The target is the antibiotic biosynthesis monooxygenase of Stenotrophomonas daejeonensis.

Target sequence: MYGLIGKLKAVPGQRDALISILLDGVSGMPGCLSYIVAQDPADADAIWITEAWDSRASHEASLSLPSVQAAIAKGRPLIAGFEQRIETSPVGGHGIGTTA

Starting antibody Fv, numbered sequentially along each chain: VH: DVQLQESGPSLVKPSQTLSLTCSVTGDPVTSDLWSWIRKFPGNRLEYMGYVFLGRVTYYNPSLKSRISITRDTSKNQYYLDLNSVTTEDTATYYCANGQFDYWGQGTLVTVSA VL: DIVLTQSPATLSVTPGNSVSLSCRASQSVSTFFHWYQQKSHESPRLLIKAASVRASGIPSRFSGSGSGTDFTLSINSVETEDFGMYFCQQFDSTPDTFGGGTKLEIK

This is the structural model for those sequences.
């Protein structure tokens, strides 16, 4: 399994718009086991994203999907910064582990 | 501070490949989405495409069969290749980041026999 | 593709006066919309993000308003350094598209 934990910052006042774009873009992704978008409770402009994938290759392939590309194109001008990007090797958990 | 600078030939012959480099300083090329934009004579701007996470690319459908955008993390650069150019590809070419808050100076490329 | 129509094509103003520049989209782009300034022989400079948010380092005399199809860039008390070209951009639908520009010049 391949995991990502990211923190990104929205242009001020655009966090909810950016979250909506992210959630619209993440359906129907082959190899995606979990994709969680969260507000940062301490920073009104910050968003956390926690992902789990069956492989790095599935994550890379997902970035070429039409729905994901539309979300990236619309969201990218509203991102003020990518503050953290952490790769992990997930070993399991509740709510994941479905073999595709 | 992030700085972007375009480099490459100023003159390209029709039917050849236009190849440009964007050098990025002040930020790793792996940390953002990196775009190419061009400005034609007469002030028309066209978004050409981007590279994100190395292999993820988007191309404007009007350029899809001719355009390639790639990166090199060891040189902290990303690249534009535009195949089979014509005089209609004469423009000033800009590199820019995902937010469009950092732009290169622009480089004029003339396509002429 | 979404067409952005900027008006007027040229706007002449005496420094110290205020102006408004218009950009109209062929369909709604919500607030997925930026404004840029470009002076001769310079790259575009981001002025207004998301229709209404000033970019870093942009003076408070610049402001943006609008949503959907009609957008306005306002410059209160134009200064001599403000003369040049102004472009709008939408990023609601791919491909991103730009307006044809408004030239702001001294009267």

All structures here are modelled, and their effects on binding are predicted rather than measured.

## Step 1

Problem: In the starting design, our first template, VH Y50 rests against target I72, and VL F91 against target P77 and L78. What do VH Y50->K and VL F91->G do?

Solution: Predicted binding is greatly reduced, so the template stays. No reliable pose emerges, but removing two aromatic rings probably strips away hydrophobic packing.

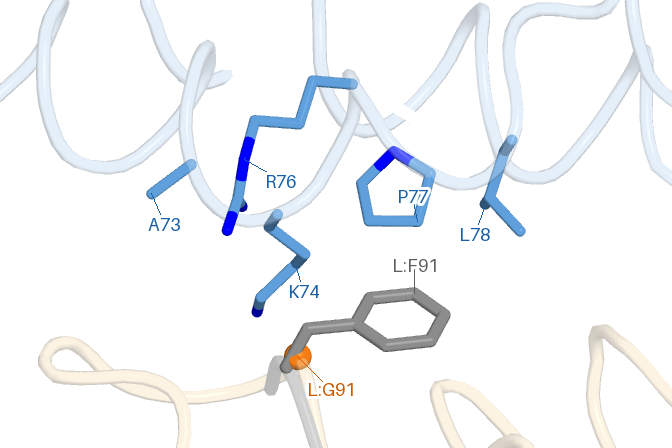
VL F91->G is laid onto the template's pose near target P77 and L78, with the old side chain gray, the new orange and target residues blue. Only one of the repeated predictions is pictured each time, with dashes for its possible hydrogen bonds; a bond that most other predictions lack is treated as absent in the text.

## Step 2

Problem: VH Q99 in CDR-H3 contacts target I79 and A80, hydrogen-bonding to the I79 backbone, while VL V53 touches target V11. How do VH Q99->Y and VL V53->T fare?

Solution: They are predicted to diminish binding sharply. The pose is uncertain, though tyrosine may be too bulky here.

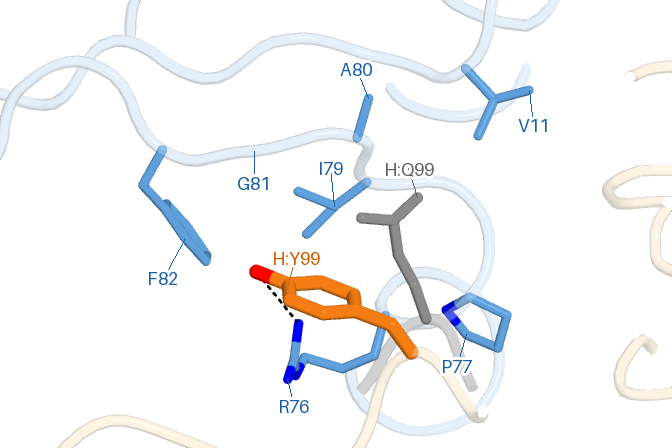
VH Q99->Y is shown with target I79 and A80.

## Step 3

Problem: VL T31 grazes target Q14, and VL T94 grazes target A73. What follows from VL T31->V and VL T94->V?

Solution: The variant is less likely to bind, by the model. It has no dependable pose, and the faint original contacts do not explain the loss.

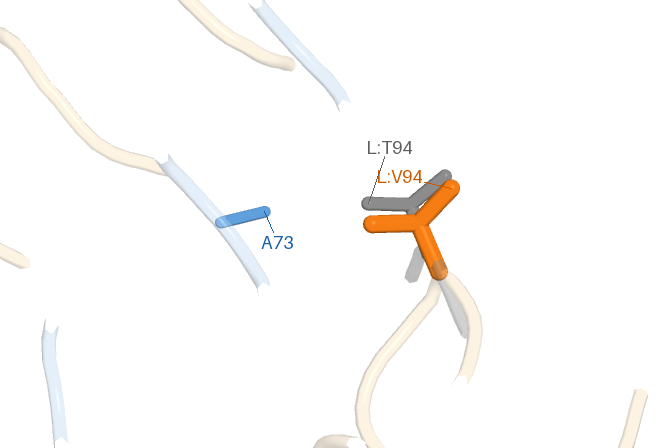
VL T94->V is shown with target A73.

## Step 4

Problem: VL H34 and F91 both meet target P77, and F91 also reaches target L78. What happens with VL H34->N and VL F91->L?

Solution: Predicted binding is much reduced. The new contacts are unclear, but target P77 may prefer flat rings, which often stack well against proline.

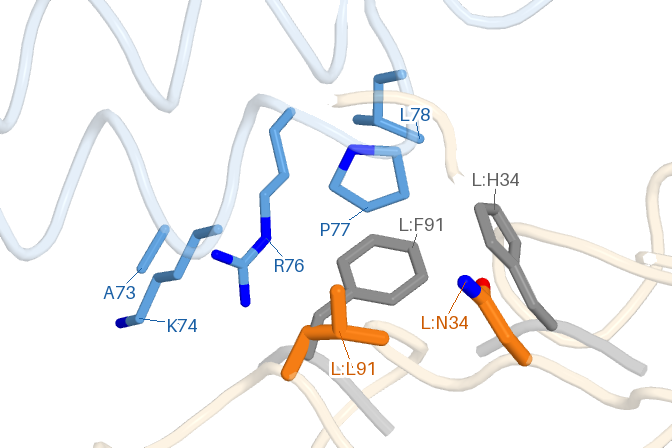
VL H34->N and VL F91->L appear with target P77 and L78.

## Step 5

Problem: VL F91 in CDR-L3 covers target P77 and L78. What does VL F91->E do alone?

Solution: This mutation is predicted to diminish binding severely. The model settles on no clear pose, and a carboxylate probably suits this nonpolar patch poorly.

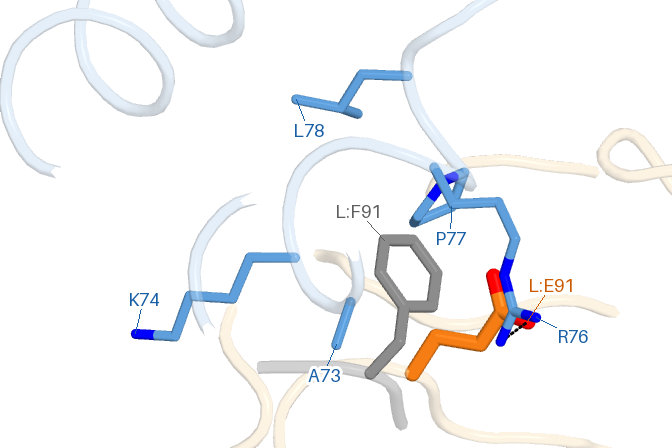
VL F91->E appears with target P77 and L78.

## Step 6

Problem: VH D32 in CDR-H1 skims target F82, and VH Q99 hydrogen-bonds to the target I79 backbone. How do VH D32->L and VH Q99->G fare?

Solution: Predicted binding is improved, and both mutations enter the template. VH L32 nestles against target F82, while VH G99 gives up the hydrogen bond. VH Y50 gains contact with target R76, and VH L53 leaves target L63. Hydrophobic packing, a less crowded CDR-H3 or both may be responsible.

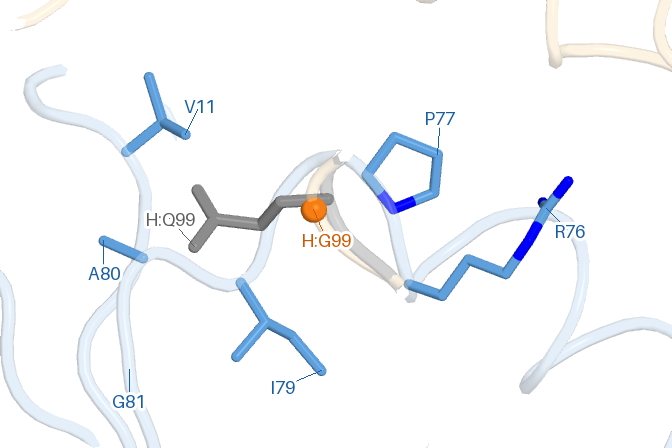
VH Q99->G is shown with target R76, P77 and I79.

## Step 7

Problem: VH F52 in CDR-H2 leans on target I72, and VL F91 on target P77 and L78. What do VH F52->V and VL F91->G do?

Solution: By the model, this variant is far less likely to bind. It cannot be placed reliably, but both smaller residues probably leave hydrophobic surface uncovered.

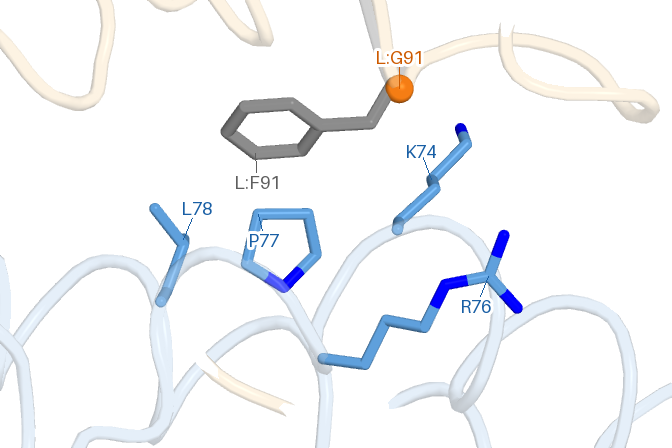
VL F91->G appears with target K74, P77 and L78.

## Step 8

Problem: VL A50 in CDR-L2 sits against target Q14. What is the effect of VL A50->P?

Solution: Predicted binding is reduced. Proline only brushes target Q14, VL F32 loses target L78, VL K49 loses target V11, and VL H34 loses its hydrogen bond to the target P77 backbone. Proline's rigidity may displace these neighbours.

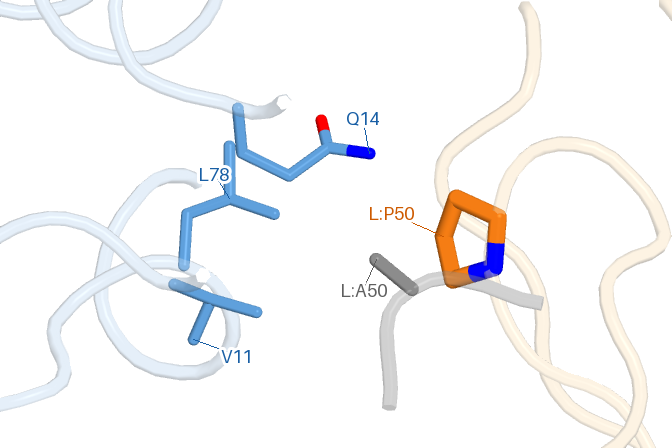
VL A50->P is shown with target V11, Q14 and L78.

## Step 9

Problem: VH G99 lightly touches target R76, P77 and I79, while VL H34 holds target P77 by packing and a hydrogen bond. What follows from VH G99->S and VL H34->T?

Solution: The pair is predicted to diminish binding. Serine adds no firm contact, threonine makes no steady one, and VH F100 loses target P77. A looser hold on that proline is the likely cause.

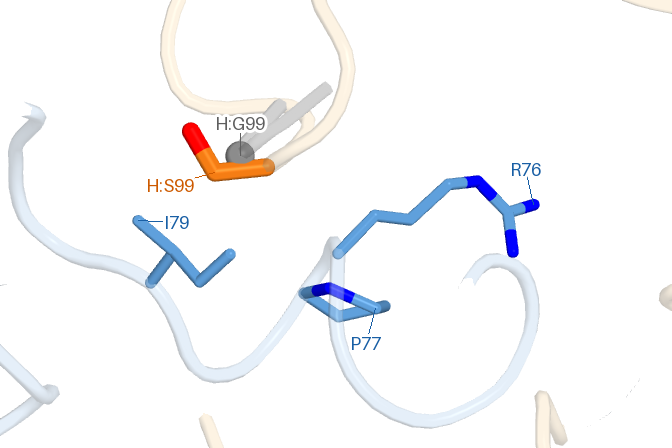
VH G99->S appears with target R76, P77 and I79.

## Step 10

Problem: VH Y50 contacts target I72, A73 and R76, and VL F32 in CDR-L1 spans target I21, K74 and L78. How do VH Y50->W and VL F32->P fare?

Solution: Predicted binding is reduced. Tryptophan keeps the same partners, but proline reaches only target P77. The pose shifts, and VH F100 and VL H34 lose target P77. These losses apparently outweigh new CDR-H2 contacts with target L63 and F82.

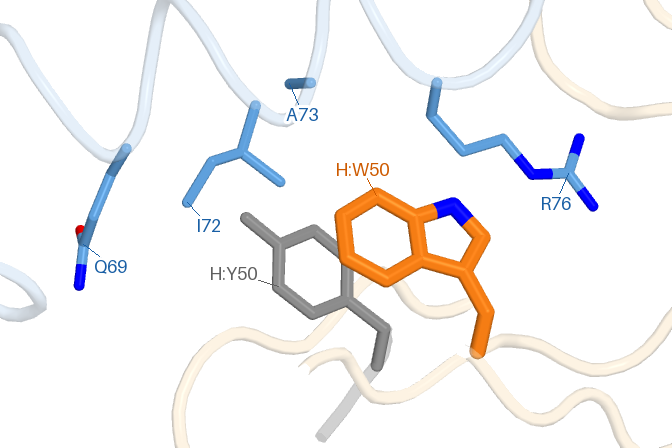
VH Y50->W is shown with target I72, A73 and R76.

## Step 11

Problem: VH F100 lies against target R76 and P77, and VL F91 against target P77 and L78. What do VH F100->E and VL F91->N do?

Solution: The model finds binding less likely. Glutamate forms a salt bridge with target R76, while asparagine keeps target P77 and hydrogen-bonds to the backbone of target A73 and K74. These polar bonds probably cannot repay the lost aromatic packing.

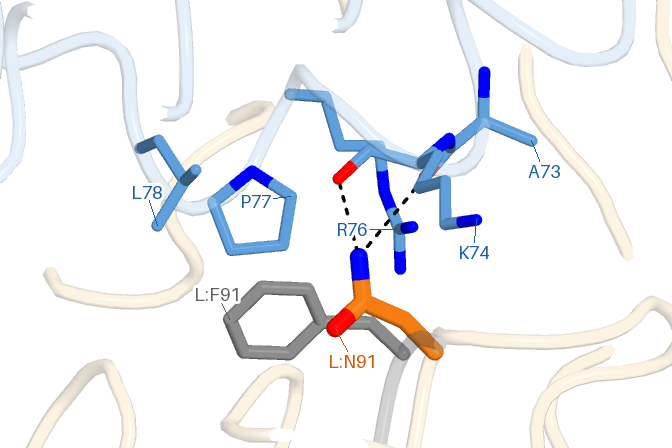
VL F91->N appears with target A73, K74 and P77.

## Step 12

Problem: VH G98 in CDR-H3 scarcely reaches target R76 and P77. What happens with VH G98->H?

Solution: It is predicted to boost binding and joins the template. Histidine fits against target R76 and I79 and hydrogen-bonds to the I79 backbone, while VH F52 gains target L63. Filling this space seems to outweigh losses elsewhere, including the VL H34 hydrogen bond.

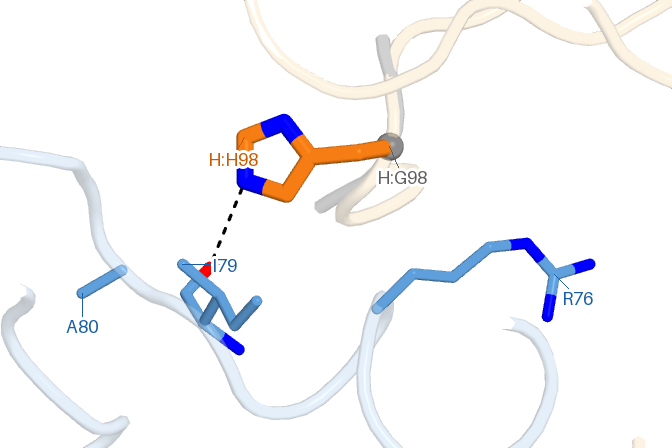
VH G98->H is shown with target R76, I79 and A80.

## Step 13

Problem: VH L33 touches target R76, while VH Y50 contacts target I72 and hydrogen-bonds to target Q69. What follows from VH L33->F and VH Y50->H?

Solution: Predicted binding is greatly reduced. Phenylalanine reaches target I72 and R76, but histidine loses both of tyrosine's interactions. VH H98 loses target R76, and VH R55 nears the like-charged target R85. The pair may unsettle the surrounding fit.

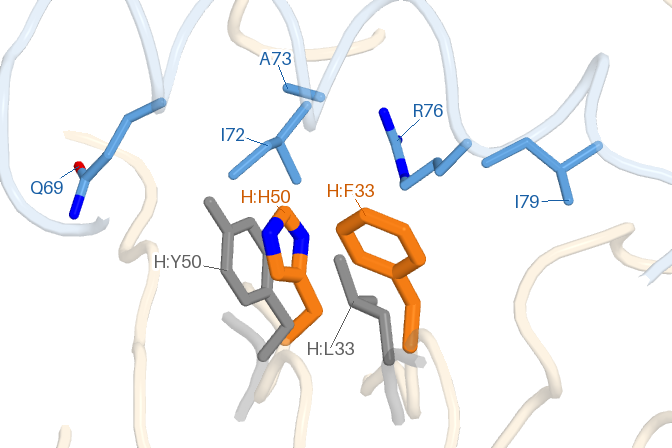
VH L33->F and VH Y50->H appear with target Q69, I72 and R76.

## Step 14

Problem: VH F52 covers target L63 and I72, while VH R55 touches target E60 near the positive target R56. How do VH F52->Y and VH R55->K fare?

Solution: The variant is more likely to bind, by the model, and becomes the template. Tyrosine keeps both contacts, and lysine forms a salt bridge with target E60. VH L53 gains target R85, and VH H98 gains target F82. Better charge pairing may help, though neither mutation is tested alone.

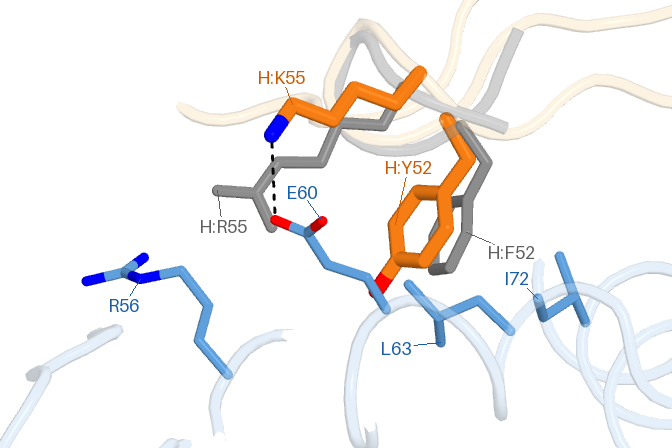
VH F52->Y and VH R55->K appear with target R56, E60, L63 and I72.

## Step 15

Problem: VL F32 spans target I21, K74 and L78, and VL D96 forms a salt bridge with target R76. What do VL F32->L and VL D96->N do?

Solution: They are predicted to diminish binding. Leucine misses target I21, and neutral asparagine gives up the salt bridge. A new hydrogen bond from VH S35 to target R76 seems insufficient compensation.

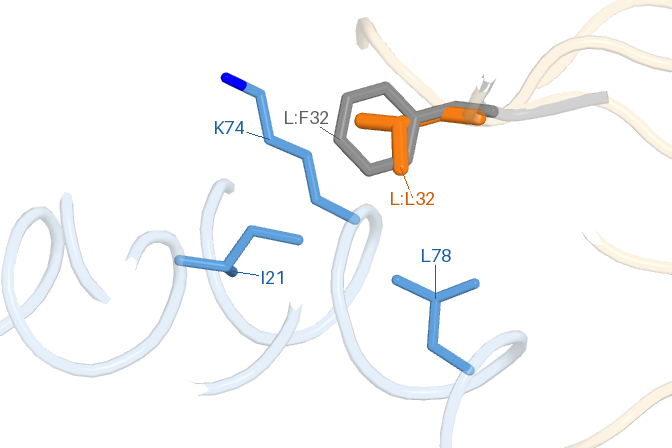
VL F32->L is shown with target I21, K74 and L78.

## Step 16

Problem: VH L32 rests on target F82. What is the effect of VH L32->T?

Solution: Predicted binding is reduced. Threonine still meets target F82, but VH L53 loses target R85. The larger, more hydrophobic leucine probably complements the ring better.

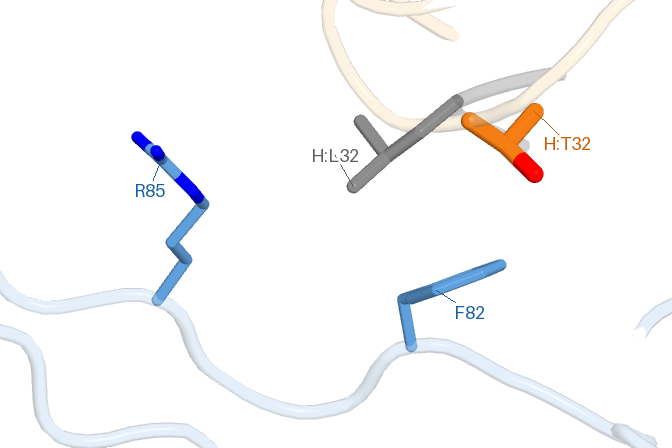
VH L32->T appears with target F82 and R85.

## The resulting design

The best design comes from step 14 and carries VH D32->L, F52->Y, R55->K, G98->H and Q99->G, with VL unchanged. Its predicted binding is greatly improved over the start, with moderate confidence in the modelled interface.

Final sequence: VH: DVQLQESGPSLVKPSQTLSLTCSVTGDPVTSLLWSWIRKFPGNRLEYMGYVYLGKVTYYNPSLKSRISITRDTSKNQYYLDLNSVTTEDTATYYCANHGFDYWGQGTLVTVSA VL: DIVLTQSPATLSVTPGNSVSLSCRASQSVSTFFHWYQQKSHESPRLLIKAASVRASGIPSRFSGSGSGTDFTLSINSVETEDFGMYFCQQFDSTPDTFGGGTKLEIK

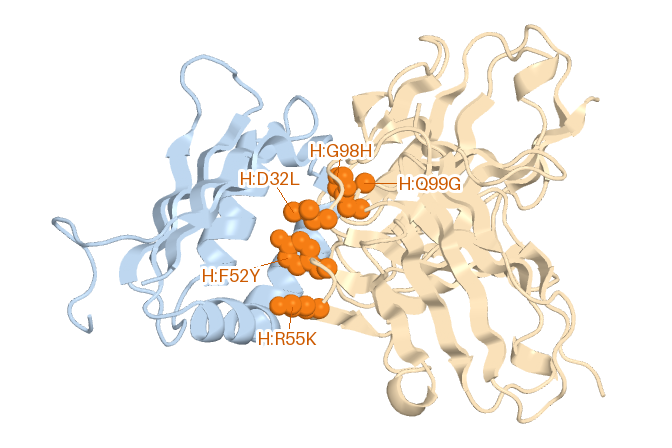
The final complex shows the target in pale blue, the binder in pale orange and the mutated side chains as orange spheres.

## What this target wants

The predictions favor rings around target R76, P77 and L78: phenylalanine at VL 32, VL 91 and VH 100, and histidine at VL 34 and VH 98. Single mutations support VL F91 and VH H98, while the others rest on paired changes. Aspartates at VL 92 and 96 pair with target K74 and R76.

They also favor tyrosines at VH 50 and 52 against target I72, leucine at VH 32 against target F82, lysine at VH 55 opposite target E60, and glycine at VH 99. They disfavor proline at VL 32 or 50 and the exchange of central rings for small or polar residues, even when new hydrogen bonds or salt bridges form.